A glutamate on one of the target's strands lies right under the nanobody's CDR3 loop, hydrogen-bonded to its backbone. The target is a CDC48 N-terminal subdomain domain-containing protein from cassava (Manihot esculenta), possibly just one domain of it.

Target sequence: MANRTTSKQLTEADLKDCQLLISTGRPPVEEEGHAMGMKIYDKDGTYLSLPCSIYQRSDNLEIILAVNCNDFIREKGLAVNDKIILSEETMQDQAPRTYRVRIDVERYAFRLFGVDIWQNI

Starting nanobody: QVQLVQSGGGLVQAGGSLRLSCAASVRSVIFIRYGWYRQAPGKQRELVADISLSGRTNYADSGKGRFTISRDNAKNTVYLQMNRLKPEDTAVYYCHALYLGLFPEDAWGQGTQVTVSS

Computed backbone of the complex, before any changes:
């Protein structure tokens, strides 16, 4: 079963201020500016808490979830063109049914047989 | 999908009160908005009240001044306090949640019957 993902390949601007934006597709309901931690798993199975907020994007009038990745980028020493990937995980064979978010980082390694190979870091 | 479990409801005499509850036990999601809806036999499901993450509320005219929606974010629970109940409040009541893990989803509770006798 394919897990839903979102990703961002880092730019120079992202090294200063990176927010991964997820469009909810929902009309605004006077919801703005809440800061809260999103608990995620890294590749080693450790929970991390990323700051996040909810705001209304003025150009499309929908609720946006913004996940702040700044401390994560600095702590992991990420560089321009590194890719941050957030994925949903549903542990359907576990009781009770468990939902969690996983974070991965990939760095371009090389091209093999016409395919770009990314390395988890 | 998050599962929402409703409690409360039942039979009450006109003028009485009931408190409905709706809870989820889940981590790593943000409940952006809860709503209470109701559906009487032969009628369309209608919004009764909703509440945002920040606690802002909206009420349908049918329950305004008598119904109060509230939420407890620590328990992932939404409540509907219904006072001065009338026979026309008789319906199946459903809770609704808009929540985010990584992507937006809706969840609905199983429904609870409220019956107001005269």
């Amino acid at each position: 079963m394919a897990n839903r993902t979102t990703s961002k390949q880092l730019t120079e601007a992202d090294l200063k201020d990176c927010q991964l934006l997820i469009s909810t597709g929902r009309p605004p309901v006077e919801e703005e500016g809440h800061a809260m931690g999103m608990k995620i798993y890294d590749k080693d199975g450790t929970y991390l808490s990323l700051p996040c907020s909810i705001y209304q994007r003025s150009d499309n009038l929908e609720i946006i979830l913004a996940v702040n990745c700044n401390d994560f980028i600095r702590e992991k020493g990420l560089a321009v063109n590194d890719k941050i990937i957030l994925s949903e995980e549903t542990m359907q064979d576990q009781a009770p049914r468990t939902y969690r978010v996983r974070i991965d980082v990939e760095r371009y390694a090389f091209r093999l047989f016409g395919v770009d190979i990314w390395q988890n870091i | 999908q998050v599962q929402l479990v409703q409690s409360g409801g039942g039979l009450v005499q006109a003028g009485g009160s009931l408190r409905l509850s709706c809870a989820a036990s889940v981590r790593s999601v943000i409940f952006i908005r809860y709503g209470w809806y109701r559906q009487a036999p032969g009628k369309q499901r209608e919004l009764v009240a909703d509440i945002s993450l920040s606690g802002r509320t909206n009420y349908a005219d049918s329950g305004k001044g008598r119904f109060t929606i509230s939420r407890d974010n620590a328990k992932n629970t939404v409540y509907l306090q219904m006072n001065r109940l009338k026979p026309e409040d008789t319906a199946v009541y459903y809770c609704h949640a808009l929540y985010l893990g990584l992507f937006p989803e809706d969840a609905w509770g199983q429904g609870t019957q409220v019956t107001v006798s005269s």

That glutamate is Glu88, with each chain numbered sequentially, not by an antibody scheme. All mutations are in the binder, and each variant is compared with the baseline, the best design so far. Every structure and outcome here is a computed prediction, not a laboratory measurement.

The first variant puts Gly101Glu and Leu102Arg into CDR3. Gly101 only grazes the target, while Leu102 nestles among target Thr6, Ile22, Val101 and the Leu86 to Glu88 strand. Against the baseline, this variant is predicted to bind more weakly. It has no reliable pose, but two new charges plausibly suit this partly hydrophobic patch poorly.

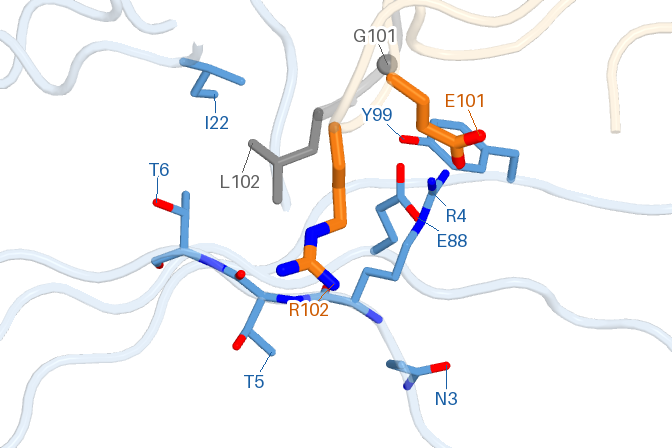
Leu102Arg and Gly101Glu overlaid on the baseline pose near target Ile22 and Glu88, with old side chains gray, new ones orange and target residues blue. In every panel, a dashed line is a polar contact in that particular model; the discussion ignores those that don't recur across predictions.

Val29Leu and Ile32Leu alter CDR1, where Val29 rests on target Tyr99 and Ile32 brushes target Ile54 and Ile63. This binder is modelled as holding the target more tightly, and it becomes the baseline. Leu29 keeps the tyrosine contact, Leu32 settles onto Ile54, and binder Leu102 gains target Met38. Leucine's different shape may improve the fit, though either mutation could be responsible.

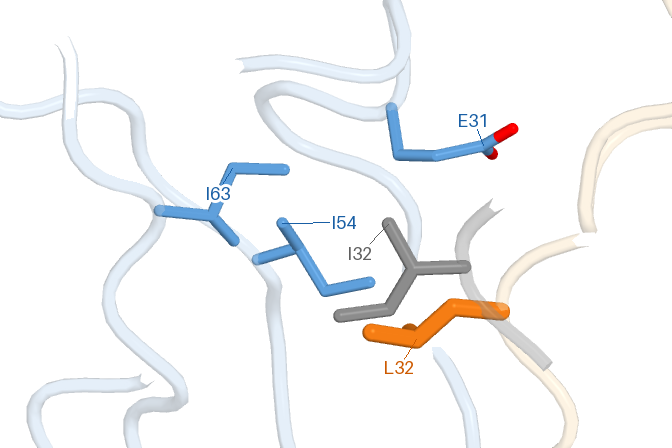
Ile32Leu beside target Glu31, Ile54 and Ile63.

Next come Ile30Pro and Phe103Met. Ile30 touches target Met36, while Phe103 lies against target Arg4, Thr5, Ile22 and Glu88, bonding to the last through its backbone. The predicted complex seems far more loosely bound. No dependable pose emerges. Proline may distort CDR1, and methionine lacks the ring's broad face.

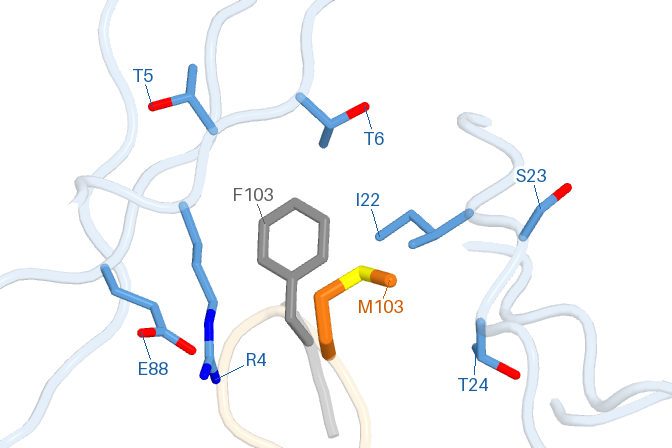
Phe103Met among target Arg4, Thr5, Ile22 and Glu88.

Ser28Glu changes a CDR1 serine that touches target Lys39 and Arg100, and Gly101Leu adds a side chain where glycine makes little contact. Computed binding improves, and both mutations carry forward. Glu28 trades a hydrogen bond to the Lys39 backbone for a salt bridge to that lysine. Leu101 spreads across target Glu88, Tyr99, Arg100 and Val101, probably filling space that glycine left empty.

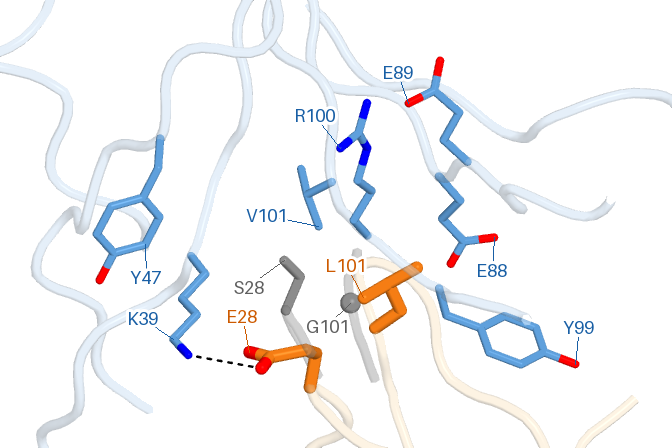
Gly101Leu and Ser28Glu with target Lys39, Glu88, Tyr99 and Val101.

Leu53Pro, Leu102Asn and Asp106Gly arrive together. Leu53 in CDR2 touches target His34, Leu102 sits against target Ile22 and Met38, and Asp106 pairs with target Arg26. Carrying all three, the binder is predicted to be severely impaired. Its pose is uncertain, but trading hydrophobic bulk for a polar amide while removing a salt bridge could explain the loss.

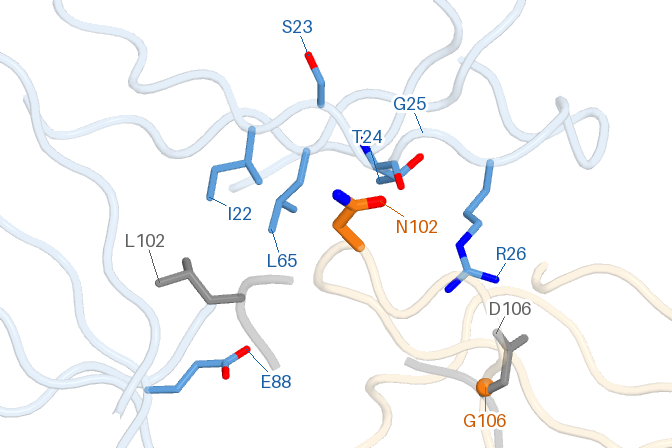
Leu102Asn and Asp106Gly overlaid on the baseline pose near target Ile22, Arg26 and Glu88.

Glu28Asn, Leu98Glu and Phe103Arg replace residues that contact target Lys39, Arg26 and the Arg4 region, respectively. Versus the baseline, the variant is expected to bind much more weakly. There is no trustworthy pose to inspect, although an arginine at 103 would presumably face repulsion from target Arg4.

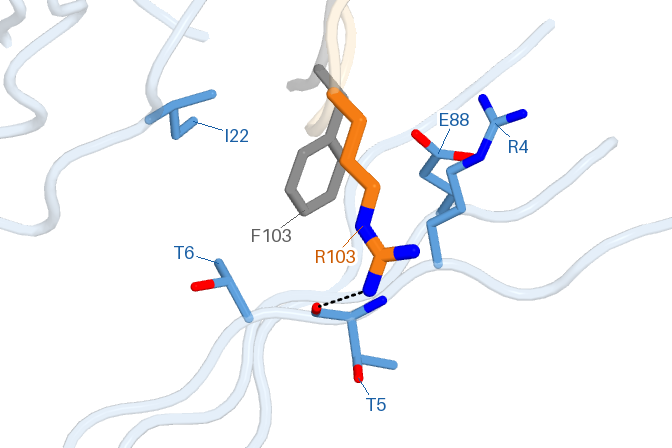
Phe103Arg with target Arg4, Thr6, Ile22 and Glu88.

Leu32Val, Ser54Glu and Leu102His span all three loops. Leu32 leans on target Ile54, Ser54 skims target Glu30 and Glu31, and Leu102 occupies its pocket by target Ile22. The modelled hold is far looser, with no settled pose. Histidine may be too polar for that pocket, and the new glutamate would approach an already acidic loop.

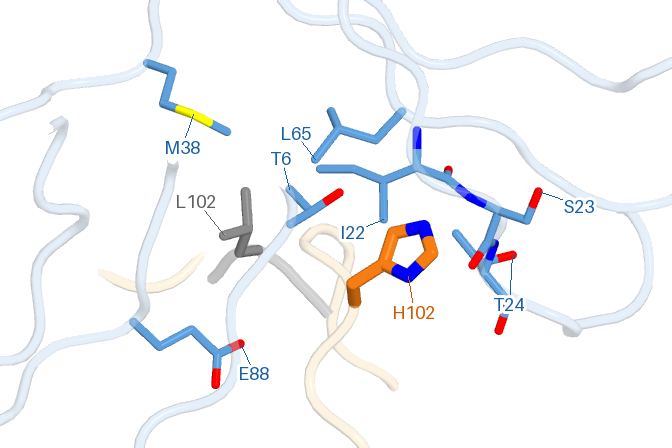
Leu102His overlaid on the baseline pose near target Ile22, Met38 and Glu88.

Leu32Asn, Leu100Met and Phe103Lys change the residues lying on target Ile54, Leu65 and the Arg4 region. The computed complex seems much more loosely bound. Met100 keeps Leu65, but Asn32 leaves Ile54, and Lys103 loses the Glu88 hydrogen bond while putting its positive charge beside Arg4. Lost packing and repulsion probably both contribute.

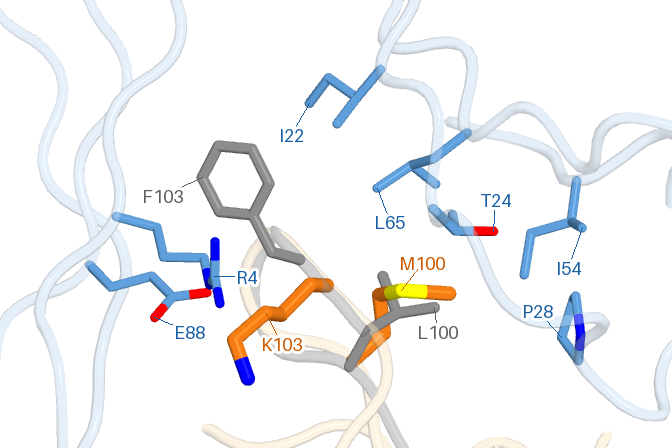
Phe103Lys and Leu100Met with target Arg4, Thr24, Leu65 and Glu88.

Arg27Met replaces a CDR1 residue that only brushes target Tyr99, and Asp106Glu lengthens the partner of target Arg26. Predicted binding is about unchanged, so the baseline stays. Neither new residue keeps a steady target contact, which suggests that this salt bridge is dispensable here.

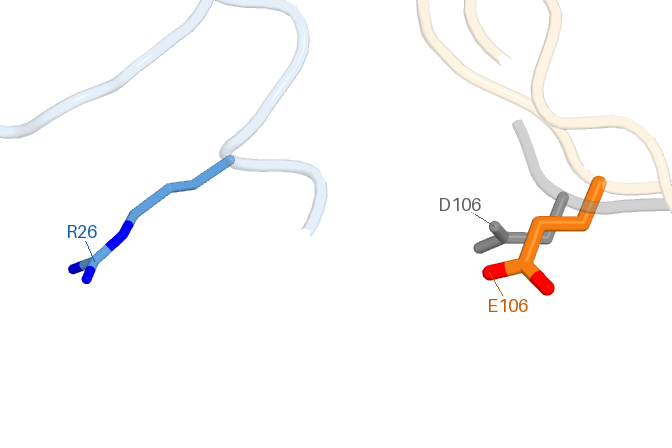
Asp106Glu beside target Arg26.

Leu100Ala and Leu102Pro remove two CDR3 leucines, one on target Leu65 and one in the pocket, where its backbone bonds to target Glu88. The binder is modelled as greatly impaired. Ala100 hardly reaches Leu65. Pro102 still touches part of the pocket but has no backbone NH to donate, and both it and binder Phe103 lose their hydrogen bonds to Glu88, a likely source of the damage.

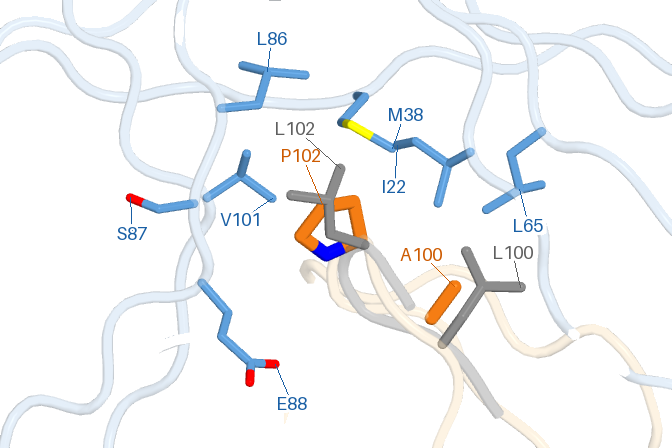
Leu102Pro and Leu100Ala with target Ile22, Met38, Leu65 and Glu88.

Arg27Ile, Leu102Met and Glu105Gln alter the lightly engaged arginine, the pocket leucine and a salt bridge to target Arg4. Compared with the baseline, predicted binding is weaker. Met102 occupies the pocket and keeps the backbone bond, while Ile27 makes no lasting contact and Gln105 only grazes Arg4. Binder Glu28 also leaves target Lys39, so lost charge pairing may matter as much as the methionine.

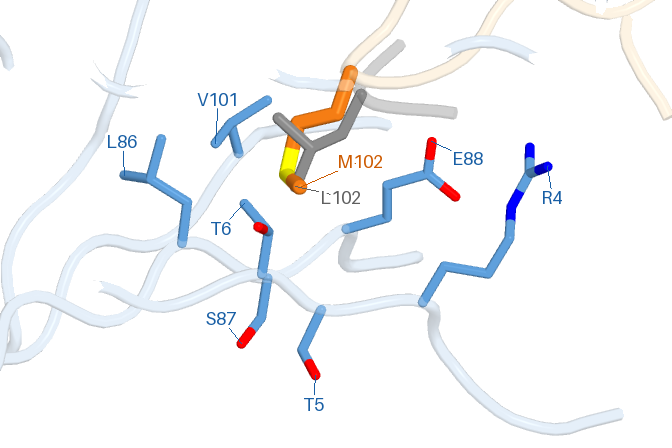
Leu102Met among target Thr6, Leu86, Glu88 and Val101.

Leu101Gly and Phe103Arg replace the leucine lying across target Tyr99 to Val101 and the ring against target Arg4. This binder is expected to grip far more loosely. Gly101 makes only faint contact, Arg103 sits close to the like-charged Arg4, and binder Leu102 loses target Ile22. As with lysine, a positive charge at 103 appears unwelcome, though the missing leucine probably costs something too.

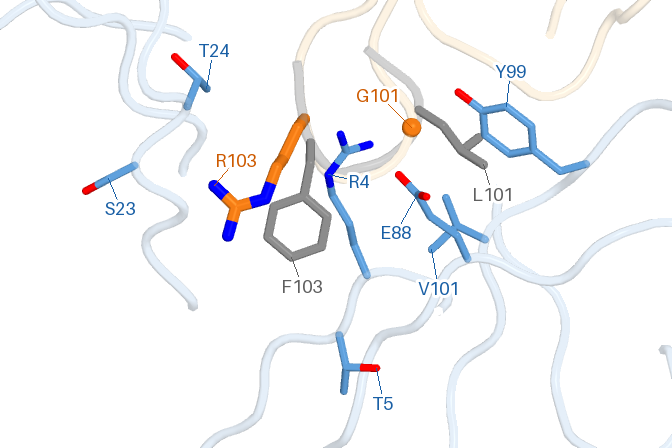
Phe103Arg and Leu101Gly with target Arg4, Glu88, Tyr99 and Val101.

Leu32Ile restores the original residue beside target Ile54, and Leu102Asn puts an amide in the pocket by target Ile22. The modelled complex seems far looser and has no reliable pose. Asparagine resembles leucine in outline, but burying its polar end is likely to be costly.

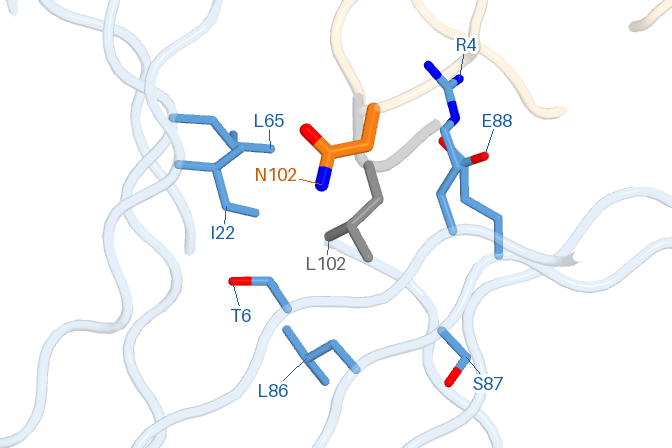
Leu102Asn overlaid on the baseline pose near target Ile22, Leu86 and Glu88.

Arg27Leu revisits the arginine near target Tyr99, and Pro104Ala changes a CDR3 proline resting on target Thr24 and Arg26. Computed binding is essentially unchanged, and the baseline is kept. Ala104 holds both contacts, while Leu27 finds no steady partner. Binder Glu28 loses its salt bridge to target Lys39, hinting that this pair contributes little.

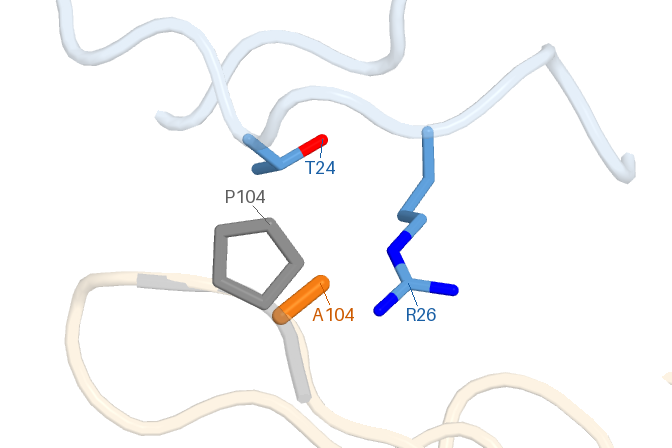
Pro104Ala beside target Thr24 and Arg26.

Leu102Tyr brings an aromatic ring to the leucine's pocket, and Asp106Gln neutralizes the partner of target Arg26. With these, the binder is predicted to be strongly impaired, and its placement is unclear. Since losing that salt bridge was tolerated earlier, the bulky, polar-tipped tyrosine is the likelier cause.

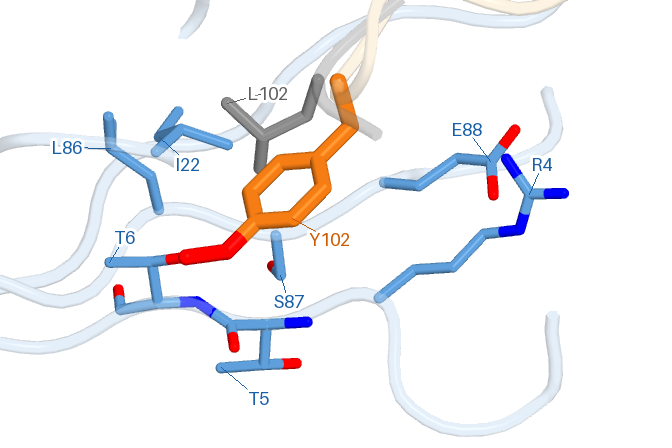
Leu102Tyr among target Thr6, Ile22, Leu86 and Glu88.

Leu32Pro, Ser52Gly and Leu102Trp change residues touching target Ile54, target Val29 and the pocket, respectively. Against the baseline, the variant is computed to bind far more weakly. No convincing pose is available. Tryptophan may be too large, and proline and glycine could each unsettle a loop.

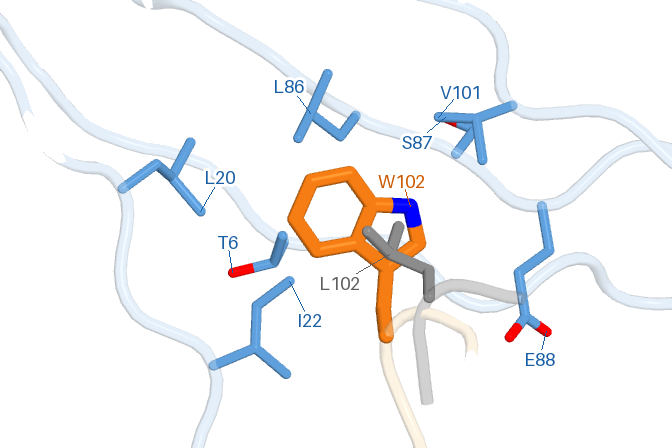
Leu102Trp overlaid on the baseline pose near target Ile22, Leu86 and Val101.

Arg33Leu and Ser54Phe face the same target loop, where Arg33 rests on target Val29 and Ser54 skims target Glu30 and Glu31. The predicted hold is much looser. Without a dependable pose the cause is open, but two hydrophobic replacements, one removing a positive charge, seem a poor match for an acidic loop.

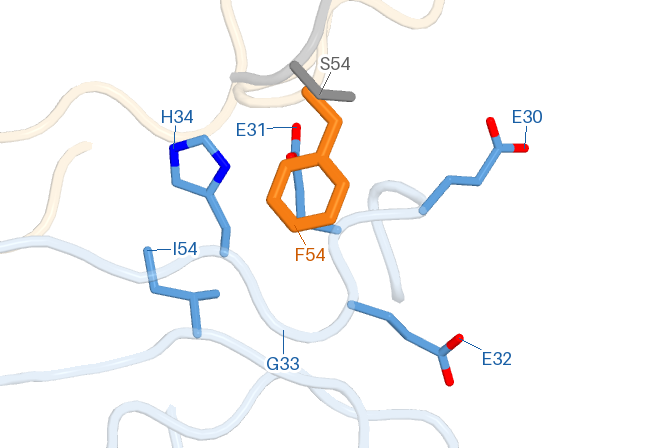
Ser54Phe overlaid on the baseline pose near target Glu30, Glu31 and His34.

Glu28Ser, Ser52Thr and Ser54His replace the partner of target Lys39 and the two CDR2 serines near target Val29 to Glu31. The modelled complex seems more tightly bound, and it becomes the baseline. Thr52 hydrogen-bonds to target Glu30, and His54 lies against Glu30 and target His34. Ser28 bonds to the backbone of target Tyr99, while binder Arg27 gains contacts along target Pro96 to Thr98. The benefit could come from polar contacts in CDR2, a reseated CDR1, or both.

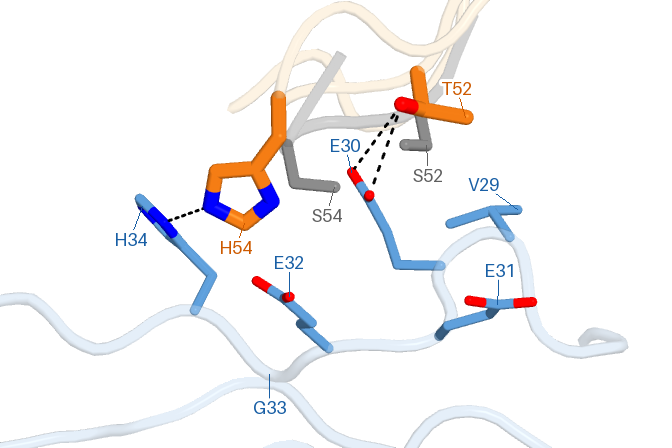
Ser54His and Ser52Thr along the target stretch from Val29 to His34.

Arg56Gly removes a CDR2 arginine hovering by the acidic loop, and Leu100Tyr enlarges a residue now resting on target Ile54. Predicted binding falls sharply. Tyr100 touches target Ile54 and Leu65, but Gly56 has no steady contact, and binder Arg33 and Thr52 lose their hold on the loop. The ring may shift the binder, or the arginine may have supplied attraction at a distance.

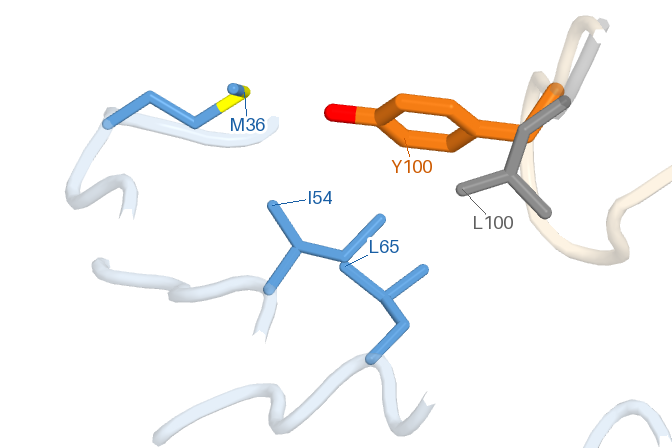
Leu100Tyr with target Met36, Ile54 and Leu65.

The best design overall carries Val29Leu, Ile32Leu, Ser52Thr, Ser54His and Gly101Leu, with position 28 back at serine. It is predicted to bind far better than the starting nanobody, with moderate confidence in the modelled interface.

Final nanobody: QVQLVQSGGGLVQAGGSLRLSCAASVRSLIFLRYGWYRQAPGKQRELVADITLHGRTNYADSGKGRFTISRDNAKNTVYLQMNRLKPEDTAVYYCHALYLLLFPEDAWGQGTQVTVSS

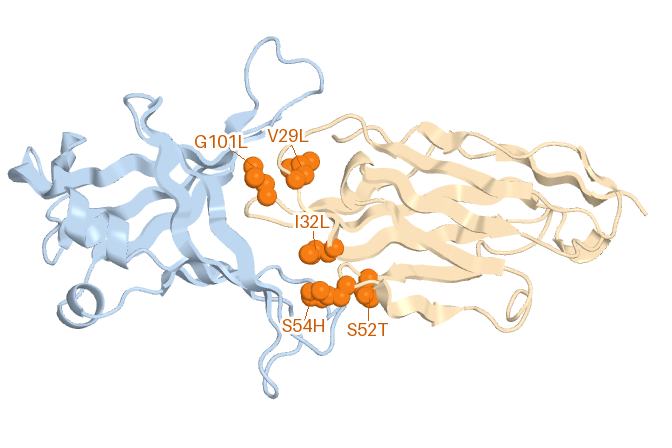
The final complex, with the target pale blue, the binder pale orange and side chains that differ from the start as orange spheres.

The predictions favor a binder built around a hydrophobic CDR3 tip. Leu101 covers target Arg100 and Val101, Leu102 fills the pocket lined by target Ile22, Met38 and Leu86, and Phe103 lies against target Arg4. The backbones of 102 and 103 both bond to target Glu88. Every variant that changes either position fares worse, although each also carries other mutations. Polar, aromatic or proline residues at 102 and positive charges at 103 look best avoided, and no variant replacing Leu100 improves on it.

Around that core, the predictions favor aliphatic residues at binder positions 29, 30 and 32, and polar side chains such as Thr52 and His54 facing the target's acidic loop. They also favor keeping binder Arg33 and Arg56 nearby, and keeping glutamate or phenylalanine out of position 54. The salt bridge from binder Glu105 to target Arg4 may be worth preserving, while binder positions 104 and 106 appear to tolerate modest changes.